# Minibinder mutations against a Methanomicrobiales nucleotidyltransferase

The target was a nucleotidyltransferase from Methanomicrobiales.

Target sequence: MTRTIRPVVHIFAAKAREACGDAIEEILLFGSVARGDDRPDSDIDILVITRNEDFRLRELLTGLAFDLMVETGEYLSVKVLSRADVTACRNYSFIRNVATDGVAV

Starting binder: SYNFDPEEVRRFIEKVRERLGEAYRQAMELIRELKAQGYSPEIVRLKALRFLFIYLLRKVLRMHSQGYDSSNPEFRAASELLEELSGIFLRNR

A model of the two together, with the target as the first chain:
């Protein structure tokens, strides 16, 4: 089965890496869009894993996602967690979903 | 970044009050909380408008997937407010 990743995901990832790529370890698509069972109203769930916890980086990435939502009308649900946070939260349901269904972008 | 005319924002929020009371109530609750935290009026406006944009976008997408269209007053209100708010963001970029 071939999954087509929505262009807005690639645009977000490119912009995020352009702005702060040294601080980003991974960008992962997860949830129904990553599984290929999304509906038109489905959130586009994105996890950005950063090397360190960084408030300014979280604000920057959140702002980039918002600008894309205005431009495209697609709802981007972006979560930003440090690597340490991902490890600490490994039992949370969305982290398990990322482990099961996540797609690197 | 965005720089909004305070009067344009006030007029938009009043339209939300008139057409989507629950959206208005949630936006005002957020505004109260942000002011209590000491945010400047400019930042309060930005965060409130961002909240409303996301609220309206999700409502339109969800209602559309449920089969609603412009014949439904609530869907029409959400769609029209979203279009207006999109314009506000684009004009003030």

Every structure and binding outcome here came from computation, not experiment.

## R50W and R58K

In the binder's third helix, Arg50 lay against target Phe66 and Arg58 against target Tyr75. Mutating both caused a large predicted loss, and the starting design remained the parent. The mutant could not be placed reliably on the target, so no contacts were available to explain the loss.

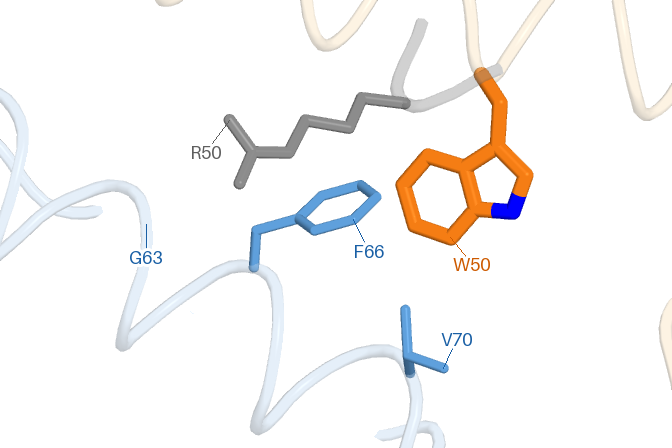
R50W near Gly63, Phe66 and Val70, with the old side chain gray, the new one orange and target residues blue. Each close-up shows one of several predicted models, with close polar atoms joined by dashes; the text goes by what most predictions agree on, which may be fewer bonds.

## H64R

His64, also in helix 3, had no consistent contact with the target. Arginine improved predicted binding, and this mutant became the parent. Arg64 only grazed target Asp41, while binder Leu57 gained packing against target Met69. Attraction to the acidic loop around Asp41 may have helped.

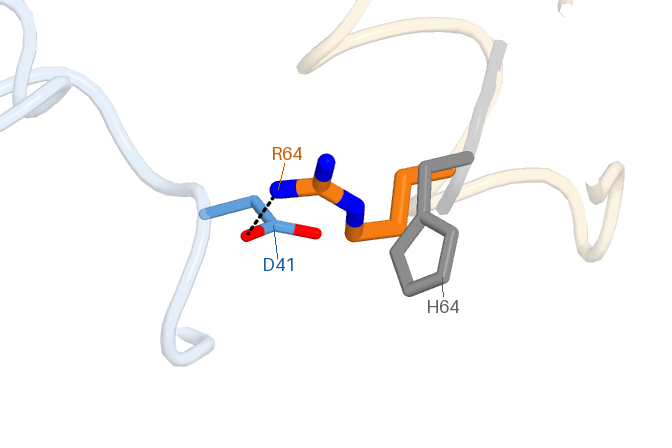
H64R beside target Asp41.

## F89V

Phe89 in helix 4 rested on target Phe66 and Val70. With valine, predicted binding was essentially unchanged, and the parent was kept. Val89 reached the same residues, suggesting that the ring was dispensable. Binder Tyr2 took over from Ile54 against Phe66, and binder Lys47 formed a salt bridge with target Glu59.

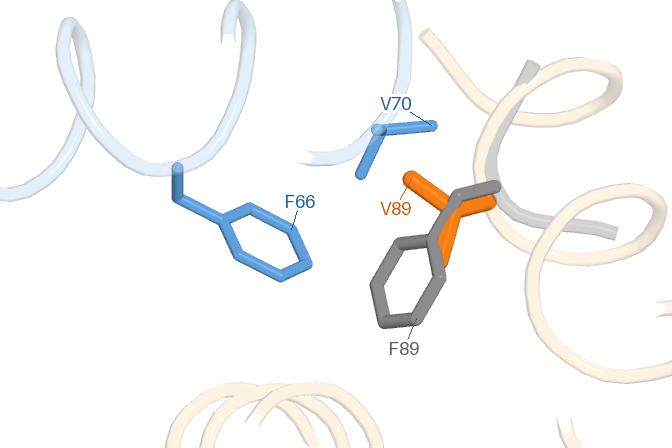
F89V beside target Phe66 and Val70.

## R58E and S65N

Arg58 leaned on target Tyr75, while Ser65, farther along helix 3, brushed target Asp41. This mutant was expected to be a weaker binder and was dropped. Glu58 still met Tyr75 and Asn65 packed against Asp41, so the cost may have come from reversing a positive charge near an acidic surface.

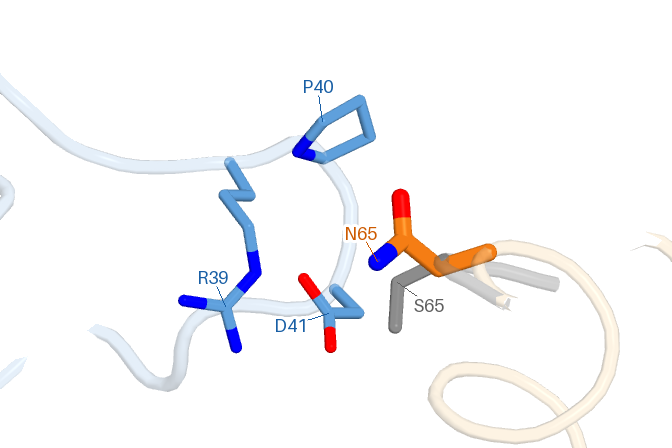
S65N beside target Arg39, Pro40 and Asp41.

## I54F and S65E

Ile54 in helix 3 contacted target Phe66, and Ser65 lightly touched target Asp41. Predicted binding fell sharply, leaving the parent in place. No dependable bound structure emerged. Crowding by Phe54 and repulsion between Glu65 and Asp41 were both plausible causes.

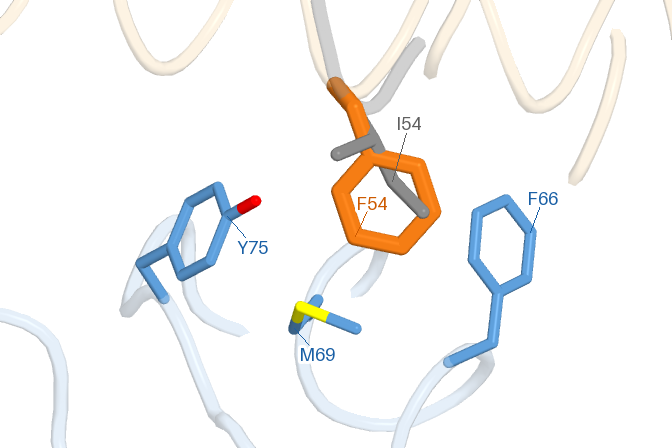
I54F among target Phe66, Met69 and Tyr75.

## S65R and L90R

Ser65 sat at the edge of target Asp41, and Leu90 in helix 4 covered target Val70. Arginine at both positions gave a predicted gain and was carried forward. Arg65 packed against Asp41 and hydrogen-bonded to its backbone, while Arg90 bonded to the backbone of Val70. Long hydrogen-bond donors appeared to suit these sites, though either mutation could have supplied the gain.

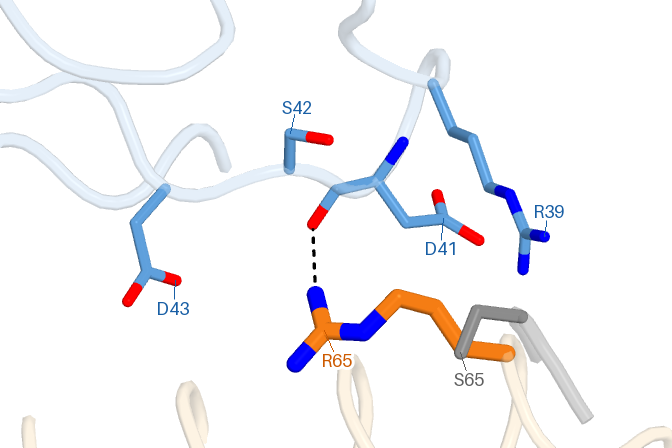
S65R beside target Arg39, Asp41, Ser42 and Asp43.

## L61I and R65M

Leu61 and Arg65 in helix 3 both lay against target Asp41, with Arg65 also bonding to its backbone. Predicted binding was reduced, and the parent stayed. Both new residues still touched Asp41, and binder Arg58 gained a hydrogen bond to target Tyr75, but the backbone bond disappeared. That loss or isoleucine's poorer fit in a helix may have contributed.

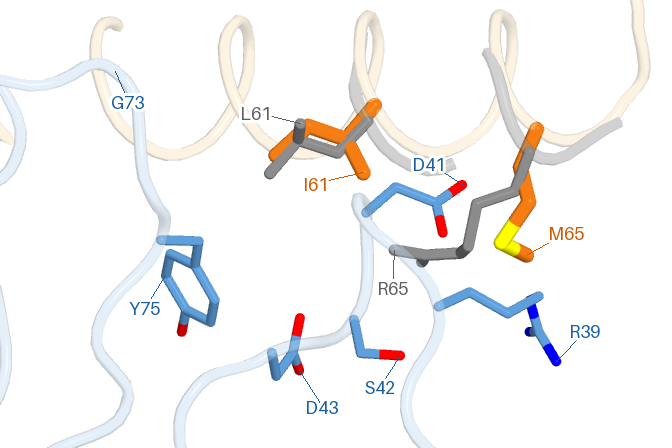
R65M and L61I with target Arg39, Asp41, Ser42, Asp43, Gly73 and Tyr75.

## S86R and F89V

In helix 4, Ser86 scarcely reached target Val70, while Phe89 met Val70 and target Phe66. The mutant was expected to be a stronger binder and became the parent.

Arg86 took over the hydrogen bond to Val70's backbone from Arg90, which now packed against that residue. Val89 kept the old contacts, binder Tyr2 replaced Ile54 against Phe66, and binder Arg50 gained a salt bridge to target Glu59. Since F89V alone had been neutral in an earlier parent, S86R was the likelier source of the gain.

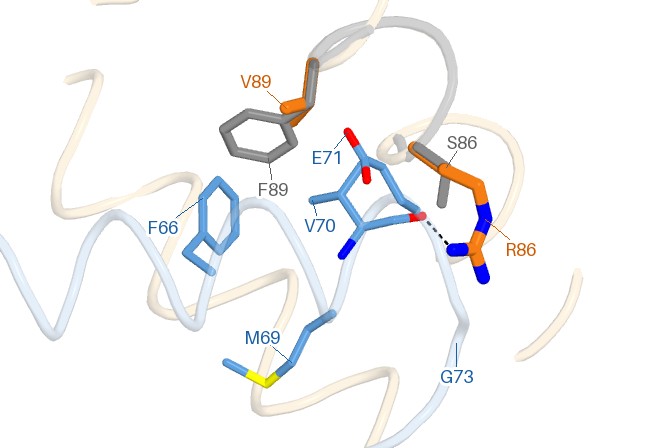
F89V and S86R with target Phe66, Met69, Val70, Glu71 and Gly73.

## R58W and R65K

Arg58 rested on target Tyr75. In this parent, Arg65 touched target Arg39 and held target Asp41 through backbone hydrogen bonds and a salt bridge. The result was a predicted loss, and neither mutation was kept. Trp58 stayed on Tyr75, but Lys65 merely packed against Asp41, and binder Arg90 left target Val70. Either the lost charge at 58 or the sparser bonding at 65 could have mattered.

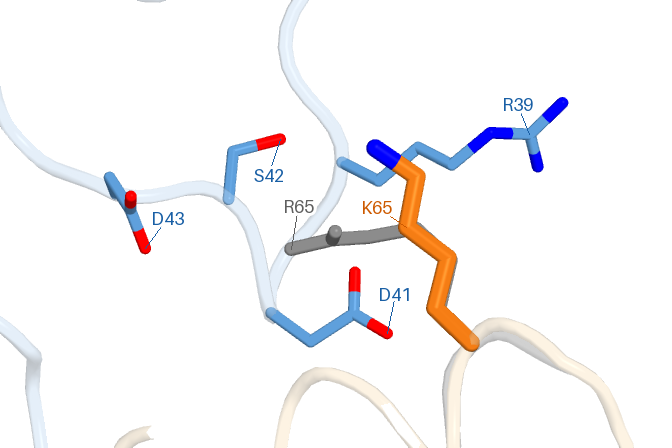
R65K beside target Arg39, Asp41, Ser42 and Asp43.

## R64N and R86M

Arg64 grazed target Asp41, and Arg86 bonded to the backbone of target Val70. Replacing them greatly reduced predicted binding, so the parent was retained. Asn64 made no lasting contact and Met86 hardly reached Val70, although binder Arg90 recovered the backbone bond. This suggested that the arginines offered more than that bond, perhaps their positive charge.

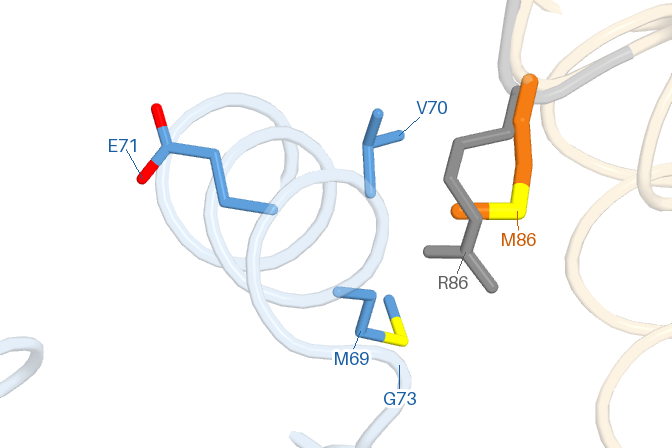
R86M near target Met69, Val70, Glu71 and Gly73.

## R50L and R65H

Arg50 paired with target Glu59 and lay on target Phe66, while Arg65 engaged target Arg39 and Asp41. A large predicted loss ruled this mutant out. Leu50 kept only Phe66, and His65 shifted to target Pro40. Binder Lys47 also lost Glu59, and Arg90 came off target Val70. Losing the Glu59 salt bridges probably contributed, though the mutations were not tested separately.

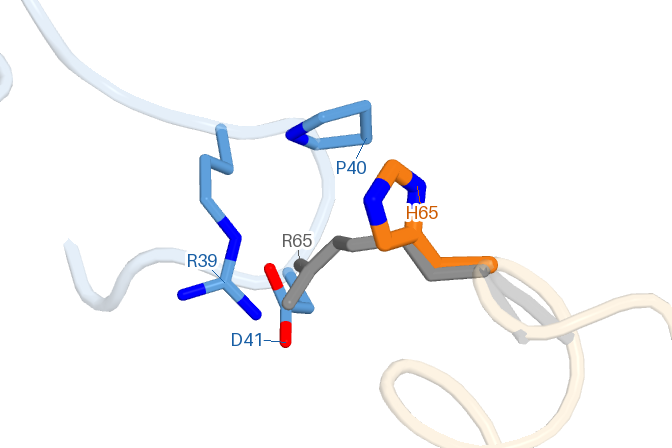
R65H near target Arg39, Pro40 and Asp41, with the old binder overlaid on the new pose.

## R65W

Arg65, with its packing on target Arg39 and polar bonds to target Asp41, was next mutated alone. Predicted binding held about level, and the parent stayed. Trp65 spread across target Arg39, Pro40 and Asp41, while binder Arg62 formed a salt bridge to Asp41. Broad packing and a neighboring charge apparently compensated.

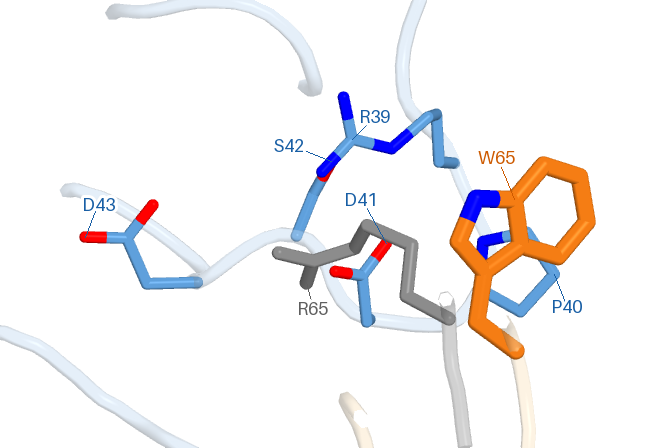
R65W beside target Arg39, Pro40, Asp41, Ser42 and Asp43.

## R65F and V89S

Arg65 engaged the target's Asp41 loop, and Val89 sat on target Phe66 and Val70. Expected to be a much weaker binder, the mutant was set aside. Phe65 touched the same residues as Trp65 had, but Ser89 lost Phe66 and binder Arg90 lost Val70. Given the tolerance for tryptophan, a small polar residue on the hydrophobic patch was the likelier problem.

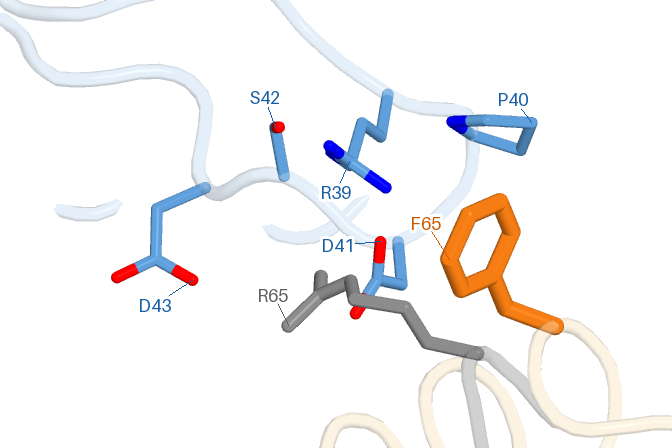
R65F beside target Arg39, Pro40, Asp41, Ser42 and Asp43.

## R64P and R86E

Arg64 lay just within reach of target Asp41, and Arg86 bonded to target Val70's backbone. Predicted binding dropped steeply, and the parent stood. The binder adopted a different pose, with Pro64 on target Tyr92 and Glu86 packing against and hydrogen-bonding to target Tyr75. Proline may have distorted helix 3, and glutamate could not donate arginine's hydrogen bond.

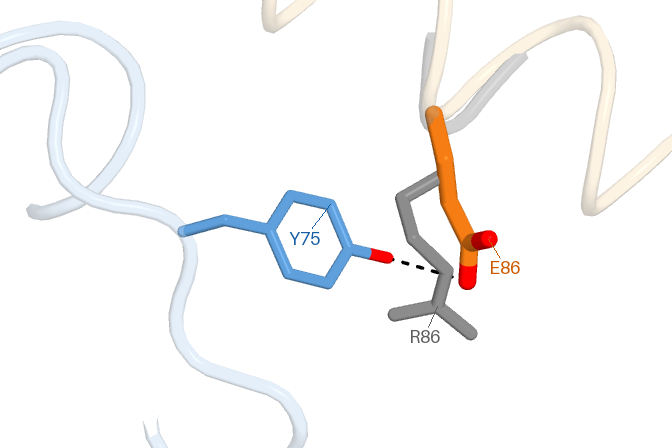
R86E near target Tyr75, with the old binder overlaid on the new pose.

## I54V

Ile54 now contacted target Met69 and Tyr75. Shortening it made little difference to predicted binding, and the mutation was not adopted. Val54 kept both contacts, so the extra methyl group seemed unnecessary.

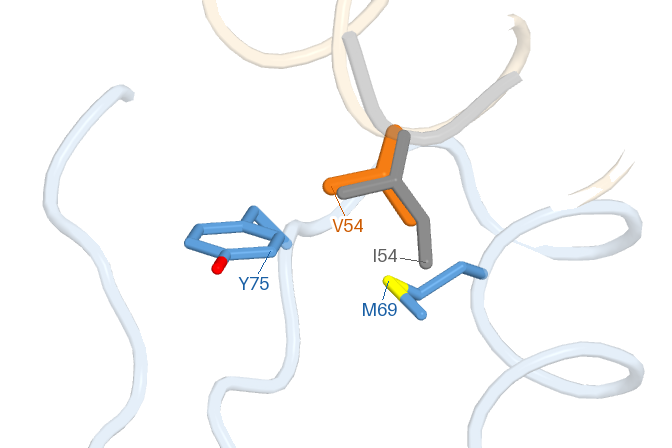
I54V beside target Met69 and Tyr75.

## R65M

Arg65, the partner of target Arg39 and Asp41, became methionine with no accompanying mutation. Predicted binding was about unchanged, and the parent remained. Met65 packed against both residues and made a backbone hydrogen bond with Arg39, while binder Arg64 formed a salt bridge to Asp41. A neighbor again seemed to compensate. This cast suspicion on L61I in the earlier pairing, although that parent had been different.

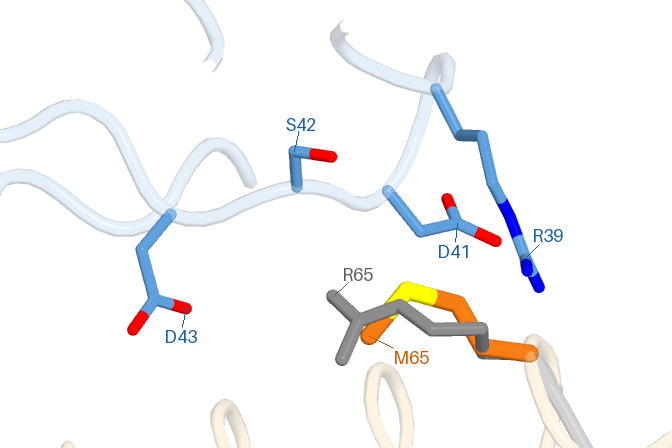
R65M beside target Arg39, Asp41, Ser42 and Asp43.

## S1M and V89M

Ser1, at the binder's N-terminus, had no stable target contact, whereas Val89 touched target Phe66 and Val70. Methionine at both positions brought a predicted loss and was not kept. Met1 found no steady partner, and Met89 retained valine's contacts. Binder Ile54 regained Phe66, but Lys47 and Arg50 lost their salt bridges to target Glu59, perhaps through a small shift in seating. Size alone was an unlikely cause, since phenylalanine had fitted at 89.

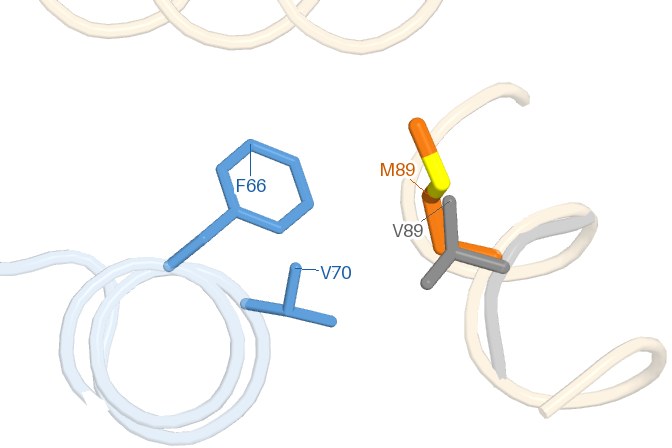
V89M beside target Phe66 and Val70.

## H64R, S65R, S86R, F89V and L90R together

The best design was the parent established by S86R and F89V. It carried these five mutations, had a confidently modelled interface and was expected to be a much stronger binder than the start.

Final binder: SYNFDPEEVRRFIEKVRERLGEAYRQAMELIRELKAQGYSPEIVRLKALRFLFIYLLRKVLRMRRQGYDSSNPEFRAASELLEELRGIVRRNR

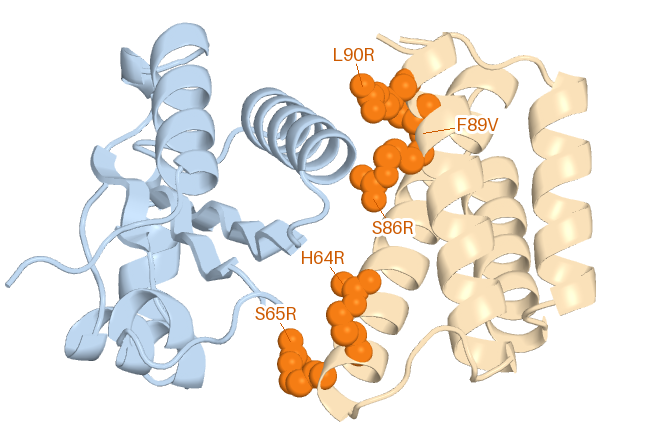
The final complex, with the target pale blue, the binder pale orange and side chains that differ from the start as orange spheres.

The predictions favored a hydrophobic center over target Phe66, Met69, Val70 and Tyr75, supplied by binder Phe53, Ile54, Leu57 and Val89 and bordered by Tyr2. Valine sufficed at 54 and 89, while positions 2, 53 and 57 were never varied.

Around that center, they favored long, positively charged side chains. Binder Lys47 and Arg50 paired with target Glu59, Arg93 paired with target Glu71, and Arg86 and Arg90 met target Val70. Binder Leu61, Arg64 and Arg65 faced the target's Asp41 loop, and H64R was the only mutation to improve predicted binding alone. Position 65 also accepted tryptophan or methionine, with a nearby arginine supplying the salt bridge.

The predictions disfavored removing arginine from 50, 58, 64 or 86, adding glutamate near this acidic surface, or placing phenylalanine at 54, isoleucine at 61, proline at 64, or serine or methionine at 89. Each of these cautions came from paired mutations, so the individual costs remained inferences.